Q: The target is the immunity protein Imm1 from Emticicia. Its site is mostly strands, with greasy and aromatic side chains lying among acids, amides and exposed backbone. How can a helical binder cover the greasy parts while satisfying the polar ones?

The target sequence: MQVKSLIVDIETENSIFYEKIENPTLQDVLQSVDRLNGKDITMLNLLCKEENHLLCVGGGKEDYILFITFDNENFDSLCDESKSSSKEKELIIGGQLGEYPENLCNSKPEVIKAITYFFETGKPNPALSWIKE

The starting minibinder, 82 residues long: RMIRLLPLLARLRIRFAESEDDIPSDEVPKYRGVLEAALEEYVEEGERLIAELDSEEEKEDLREQVDEKADEFREAIEERFS

Structure prediction before any mutation:
């Protein structure tokens, strides 16, 4: 099993909360993606046994940011090449409002493809487009 | 841009989740230190991004967001370890 932990961030008025599932199933992960709503549940993280191996999903509803890293220095960001790299969209991620390039704001089906492949392999899905940061 | 700050926010959230209340009391300073270091990295990158902005209005907006998030985590750290 590549993914050891799933952490879902939850924003409240004055507190930082989270829900953690150890040794999650793929279904646990996919259900948590459904909970992302772009408002008070806006980020989840998949941790691997290998230190610094991480997949992060942010946003929700219609727009999702997803990146993968193996060293916390280099990041692969999921990219929708049909969208603009110069226009930005306003998203709430991790409880923080910000502007993100439109071509990094992915649909839920594409995010699920990336997550499923990472859950099974620990790697970026090679059939998808990635921008290195 | 916010895309640069997001990985550090993710790390901060992860470190906070890893420092749950099962920690032996003699290991508390270690976990608190790791969490405070992650918070400092977030703040430092936020300051670098602010310095790169051209507009004073944009600088103030980002500074406010970074400061608010940092204060939230400072309060959460105190609540957990005090």
């Amino acid at each position: 099993m590549q993914v050891k932990s799933l952490i879902v961030d939850i924003e409240t008025e004055n507190s930082i909360f989270y829900e953690k599932i150890e040794n999650p199933t793929l279904q646990d992960v996919l259900q948590s993606v459904d909970r992302l709503n772009g408002k008070d549940i806006t980020m989840l993280n998949l941790l691997c046994k290998e230190e610094n191996h991480l997949l992060c999903v942010g946003g929700g509803k219609e727009d999702y940011i997803l990146f993968i890293t193996f060293d916390n220095e280099n990041f692969d960001s999921l990219c929708d090449e049909s969208k603009s790299s110069s226009k930005e969209k306003e998203l709430i991620i991790g409880g923080q409002l910000g502007e993100y390039p439109e071509n990094l704001c992915n649909s839920k089906p594409e995010v699920i493809k990336a997550i499923t492949y990472f859950f099974e392999t620990g790697k970026p899905n090679p059939a998808l487009s990635w921008i290195k940061e | 841009r916010m895309i640069r700050l997001l990985p550090l926010l993710a790390r901060l959230r992860i470190r906070f989740a890893e420092s749950e209340d099962d920690i032996p009391s003699d290991e508390v300073p270690k976990y608190r230190g790791v969490l405070e270091a992650a918070l400092e990295e977030y703040v430092e990158e936020g300051e670098r991004l602010i310095a790169e902005l051209d507009s004073e209005e944009e600088k103030e907006d980002l500074r406010e967001q970074v400061d608010e998030k940092a204060d939230e985590f400072r309060e959460a750290i105190e609540e957990r370890f005090s």

A: That depends on each side chain's shape and polarity. Every structure and outcome here is computed, and none is measured in an assay. Mutations are in the binder, and each variant is compared with the parent sequence, the best design so far.

Q: Is the predicted effect of I3L with E20R on affinity positive, negative, or null?

A: Negative. In helix 1, leucine covers target Y100 and L104 as isoleucine does. Arginine, however, gives up E20's hydrogen bond to target Y18 and brings a positive charge near target K20. That repulsion is a plausible cause, though the two mutations are not separated.

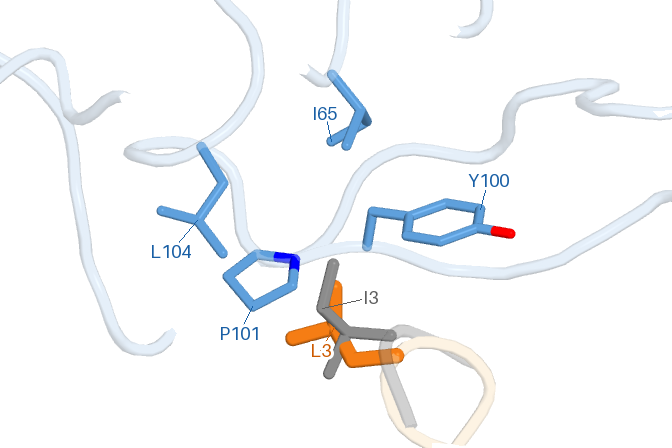
I3L with target Y100 and L104, showing the old side chain in gray, the new one in orange and target residues in blue. In every panel, a dashed line is a polar contact in that particular model; the text follows the consensus of the predictions, so the two can differ.

Q: Do L5I and K69R improve predicted binding?

A: No, it gets worse. Position 5 hardly reaches the target either way. K69, in helix 3, forms a salt bridge with target E11 and a hydrogen bond to the backbone of target G94. Arginine keeps the charge but makes neither bond, suggesting that the shape of the charged tip matters.

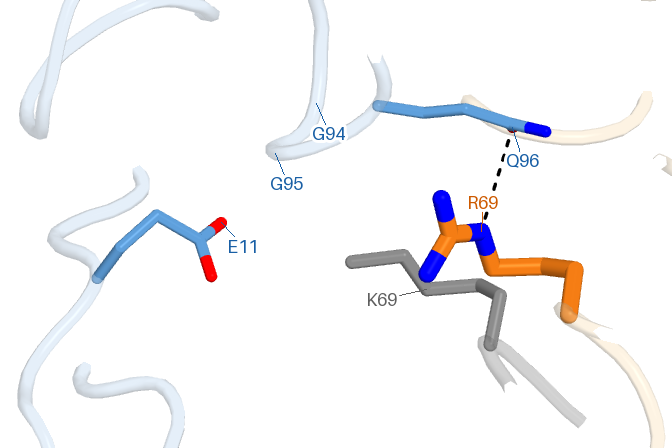
K69R with target E11, G94, G95 and Q96.

Q: Would you label L6F with F16V a predicted gain, loss, or neutral?

A: A loss. The ring at position 6 retains target F67 and I93 and adds M43, C56, G58 and I65. Meanwhile, valine at 16 only grazes target Y18, where phenylalanine rests on both I16 and Y18. The shortened side chain may be the cost, or the new ring may crowd its pocket.

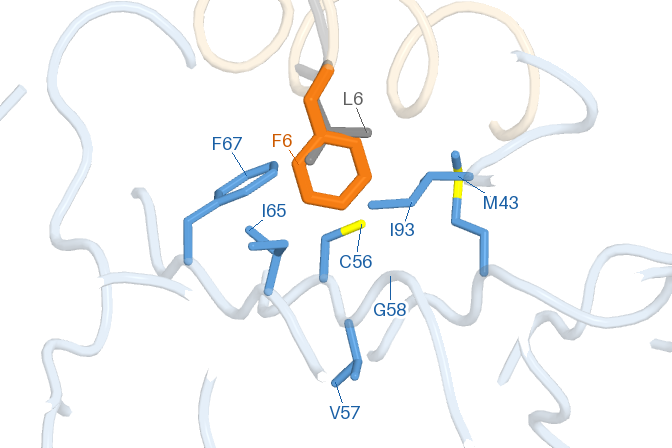
L6F with target M43, C56, I65, F67 and I93.

Q: Which way do P7I and A17I move predicted affinity?

A: Down. Isoleucine at binder position 7 meets the same target rings as proline, F67 and F75. At 17 it still touches target I7 and Y18, but the backbone hydrogen bond to target K20 disappears. The added bulk may shift helix 1 out of its seat.

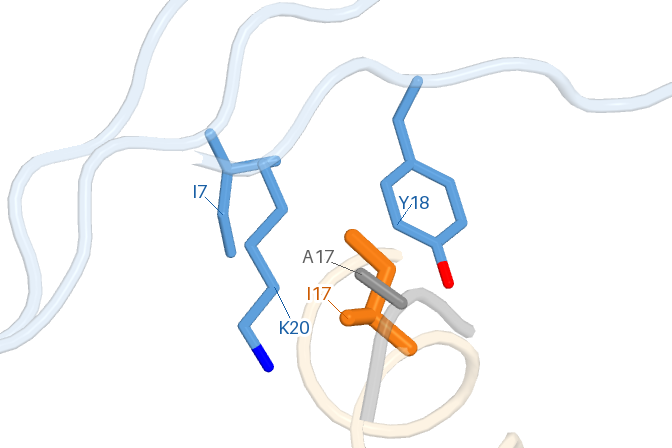
A17I with target I7, Y18 and K20.

Q: Is the binder expected to hold better with M2Y and Q65W?

A: No, far worse. In the parent sequence, M2 lies across target Q96, G98 and Y100, while Q65 in helix 3 hydrogen-bonds to the backbone of target L97. The variant has no reliable placement, so its contacts cannot tell us which large ring is responsible.

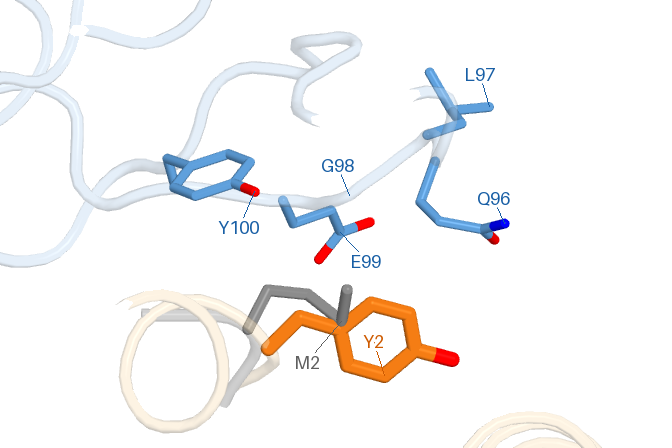
M2Y with target Q96, G98 and Y100.

Q: Gain, loss, or neutral for L5A with P7N?

A: A predicted loss. Alanine removes a faint touch on target Q96. Asparagine stays against target F67 and F75 and adds a hydrogen bond to N72, but binder M2 and I3 lose parts of their grip on the target's Q96 to Y100 stretch. Proline may help position the start of the helix.

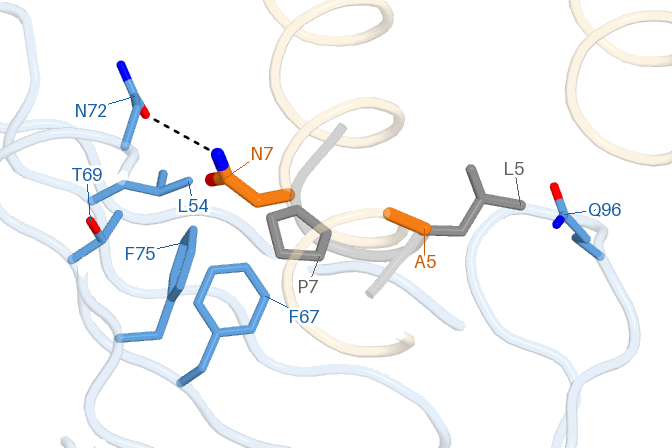
P7N and L5A with target F67, N72, F75 and Q96.

Q: What is the computed effect of R1E with L5A?

A: Negative. R1, just ahead of helix 1, makes a salt bridge with target E88, and glutamate turns that attraction into a meeting of like charges. This seems the likelier cause, although alanine again loses the slight contact with target Q96.

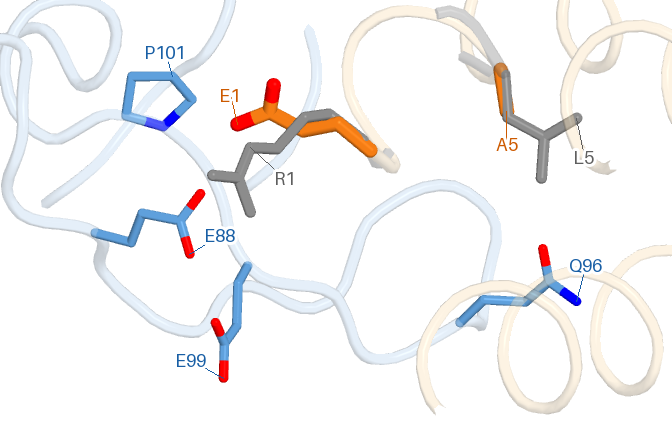
R1E and L5A with target E88 and Q96.

Q: Do A10N and E20F make for tighter predicted binding?

A: No, it stays about the same. Alanine at 10 touches target M43; asparagine also reaches C56 and F67 and hydrogen-bonds to N45. Phenylalanine at 20 leans on target Y18 but cannot supply glutamate's hydrogen bond. These changes may offset each other, and the variant is not carried forward.

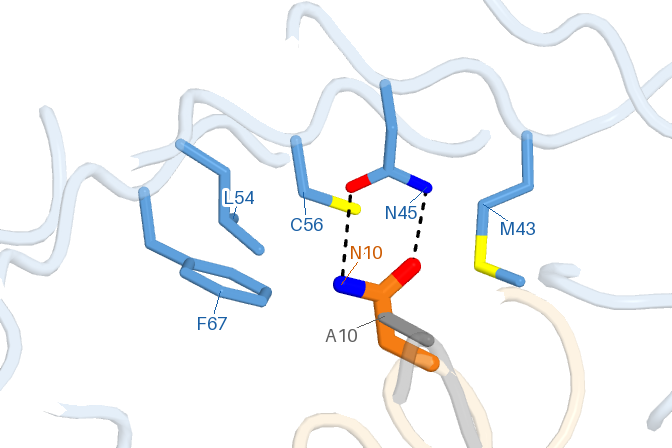
A10N with target M43, N45, C56 and F67.

Q: How would you label I3Q with Y42R?

A: A large predicted loss, with no dependable binding geometry. The parent sequence has I3 against target Y100 and L104, and Y42 in helix 2 hydrogen-bonded to target Q96. A polar amide may suit that greasy patch poorly, but either mutation could be responsible.

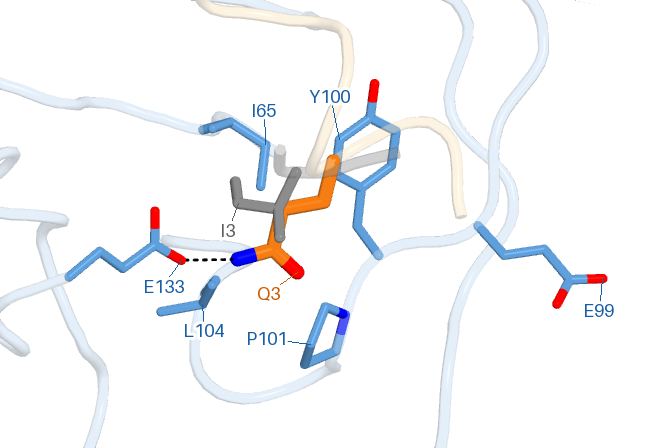
I3Q with target Y100 and L104.

Q: Are R13M and A76M together positive, negative, or null for predicted affinity?

A: Null, so the parent sequence stays. Methionine at 13 loses the salt bridges to target D9 and E11, but keeps packing against D9, I16 and M43 and adds Y18 and G94. In helix 3, M76 settles onto target I16, which alanine only brushes. Extra packing may compensate for the missing charge.

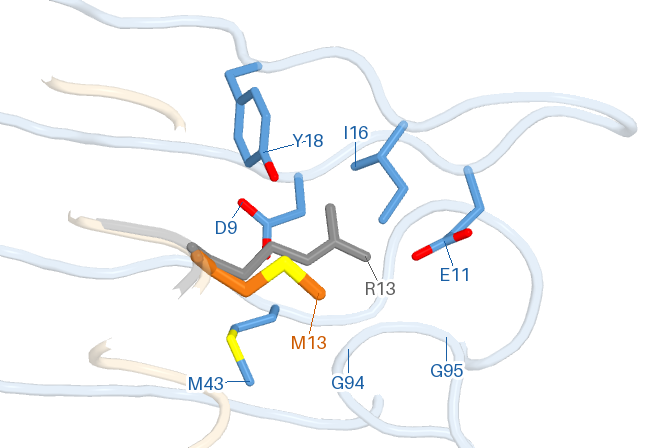
R13M with target D9, E11, I16, Y18 and M43.

Q: Do L5N and R13I help in the prediction?

A: No, they hurt. Asparagine gains a hydrogen bond to target Q96. Isoleucine at 13 loses both salt bridges and, unlike methionine, also leaves target I16. A long, flexible side chain may fit here better than a short, branched one, though the accompanying mutations differ.

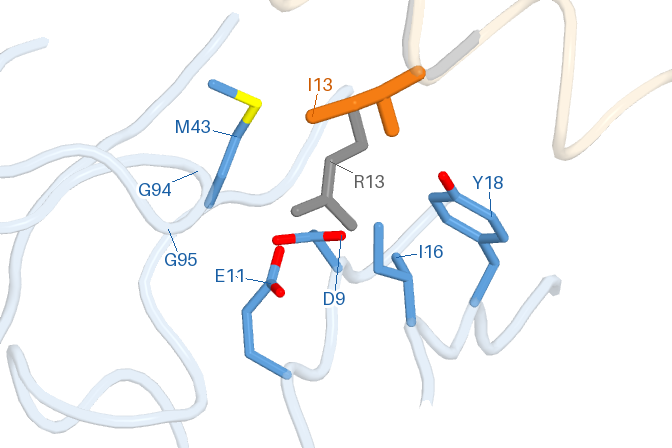
R13I with target D9, E11, I16, Y18 and M43.

Q: Is P7F with A10V a gain, a loss, or neutral?

A: A large predicted loss. In the parent sequence, P7 rests on target F67 and F75, and A10 on M43. Enlarging both on one face of the helix could keep it from seating, but the variant's pose is too uncertain to confirm that.

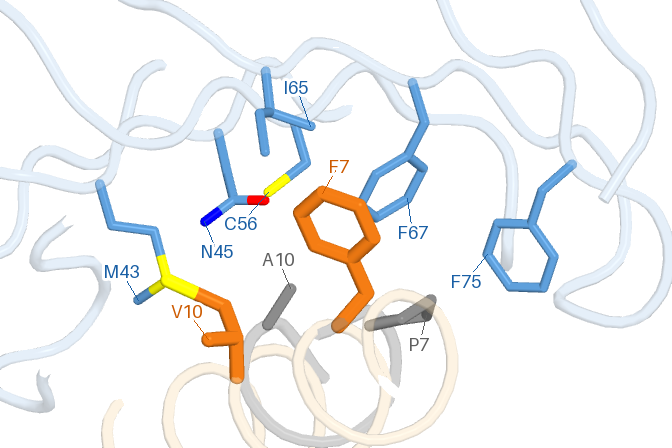
P7F and A10V with target M43, F67 and F75.

Q: What do Y42H and A76Q do to modelled affinity?

A: They lower it. Histidine, shorter than tyrosine, loses the hydrogen bond to target Q96 and finds no lasting replacement. Glutamine at 76 only skims target I16 and Y18, so it apparently offers little in return.

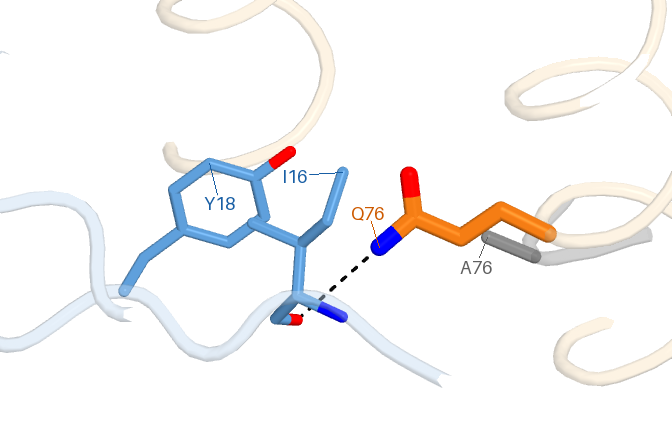
A76Q with target I16 and Y18.

Q: Should P7L and Q65L make the binder hold better?

A: No, predicted binding is far worse. Leucine at 7 keeps target F67 and F75 and adds N72, while binder I3 slips off target L104. Leucine at 65 cannot form glutamine's hydrogen bond to the target L97 backbone. Both a displaced helix and the lost bond could contribute.

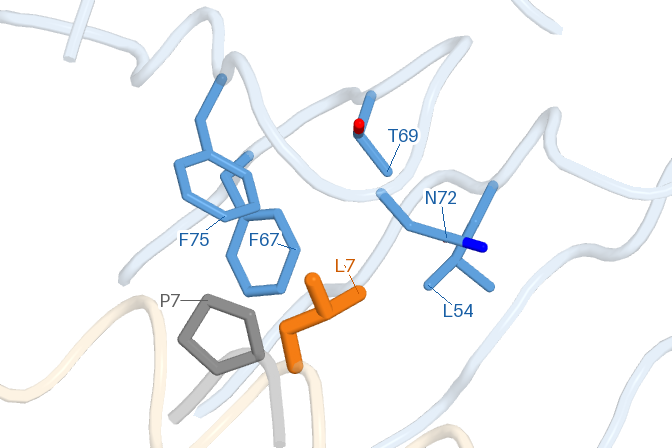
P7L with target F67, N72 and F75.

Q: Which label fits A10S with E72A?

A: A predicted gain, and this becomes the parent sequence. Serine trades alanine's contact with target M43 for packing on C56 and a hydrogen bond to N45, adding little bulk. In helix 3, alanine gives up most contact with target I16 but removes a negative charge near target E11. Binder R11 and R13 also gain hydrogen bonds to the target backbone. Both mutations make chemical sense, and their shares are unknown.

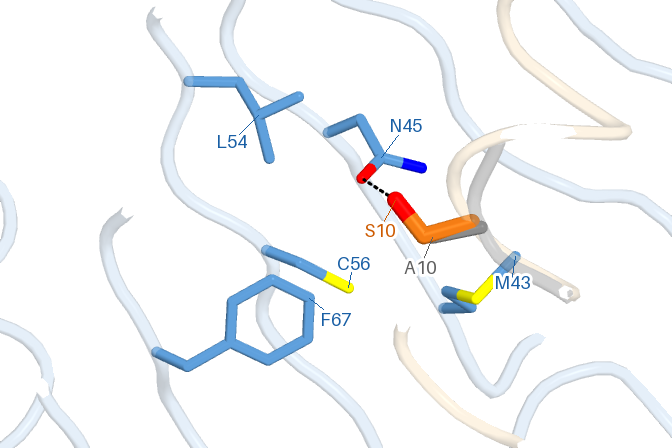
A10S with target M43, N45 and C56.

Q: Is the predicted effect of M2R with Q65V positive, negative, or null?

A: Negative. Arginine keeps target G98 and hydrogen-bonds to the L97 backbone, but leaves Q96 and Y100. Valine touches target Q96 while losing glutamine's own bond to L97. Supplying that bond from elsewhere does not appear to make up for the changes.

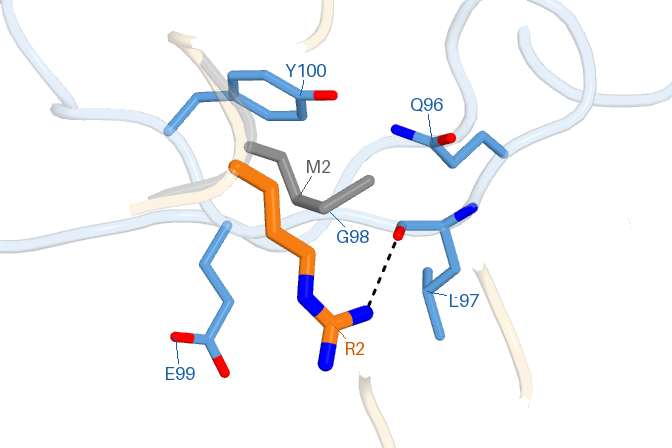
M2R with target Q96, L97, G98 and Y100.

Q: Do M2F and L6M improve computed binding?

A: Yes, and both enter the parent sequence. Phenylalanine lies across target G98, E99 and Y100, leaving Q96, which now hydrogen-bonds to binder Q65. Methionine keeps leucine's contacts with target I65, F67 and I93 and extends to C56 and V57. Its flexibility may suit the pocket better than the earlier rigid ring, but neither mutation appears alone.

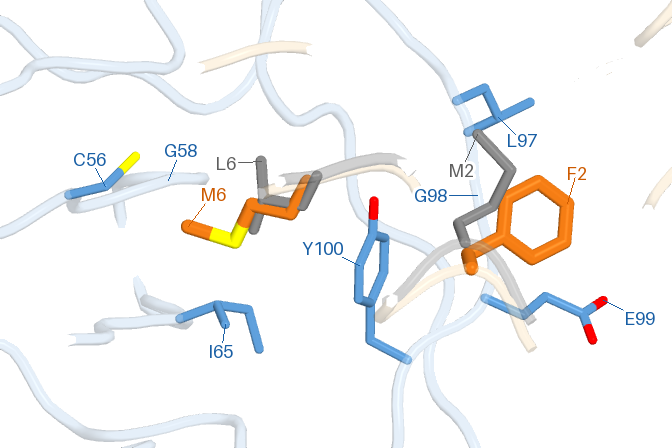
L6M and M2F with target C56, I65, G98, E99 and Y100.

Q: Gain, loss, or neutral for L9R with L62I?

A: A large predicted loss. Leucine at 9, in helix 1, sits against target M43 and Q96. Arginine leaves M43, touches G94 and hydrogen-bonds to Q96, while binder Q65 loses its bond to that residue. Position 62, in helix 3, loses only a faint touch on target Q96. Replacing a greasy contact with a charge may be the main cost.

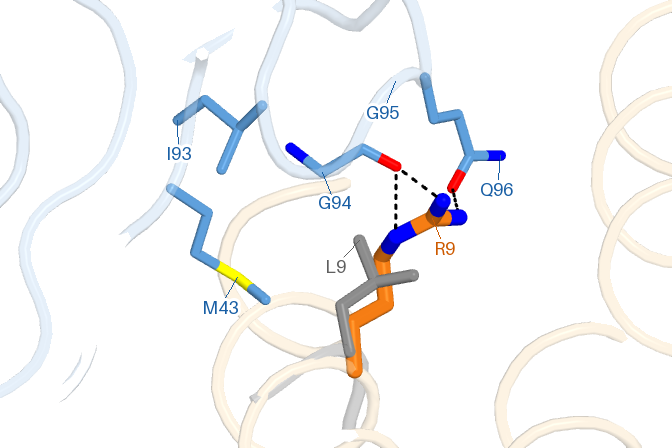
L9R with target M43, G94 and Q96.

Q: Which design comes out best overall?

A: The one carrying M2F, L6M, A10S and E72A. It is predicted to bind far better than the starting design, with a confidently modelled interface.

Its sequence: RFIRLMPLLSRLRIRFAESEDDIPSDEVPKYRGVLEAALEEYVEEGERLIAELDSEEEKEDLREQVDEKADAFREAIEERFS

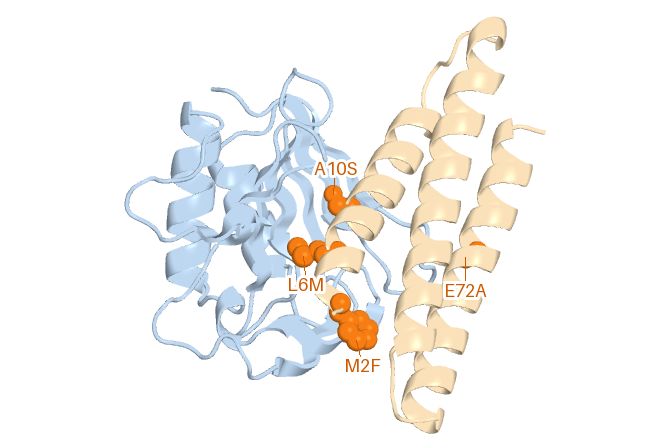
The final complex, with the target in pale blue, the binder in pale orange and side chains that differ from the start as orange spheres.

Q: What does this target want from a binder?

A: The predictions favor a closely fitted, largely nonpolar face on helix 1. Binder F2 and I3 cover target Y100, flexible M6 reaches between target C56, I65, F67 and I93, compact P7 meets target F67 and F75, and L9 covers target M43. Farther along, binder I14 rests on target N45 and L47, and F16 on target I16 and Y18.

Polar groups are favored where they have partners. Binder S10 bonds to target N45, Y42 and Q65 to target Q96, and E20 to target Y18. Binder R1, R13 and K69 suit the target's acids, although a variant with methionine at 13 holds level.

The predictions disfavor replacing P7, putting nonpolar side chains at 65, placing arginine at 2 or 9, and setting like charges together, as with an acid at binder position 1 or 72. Extra contacts alone do not ensure better predicted binding. Because all these mutations come in pairs, each single-position preference remains an inference.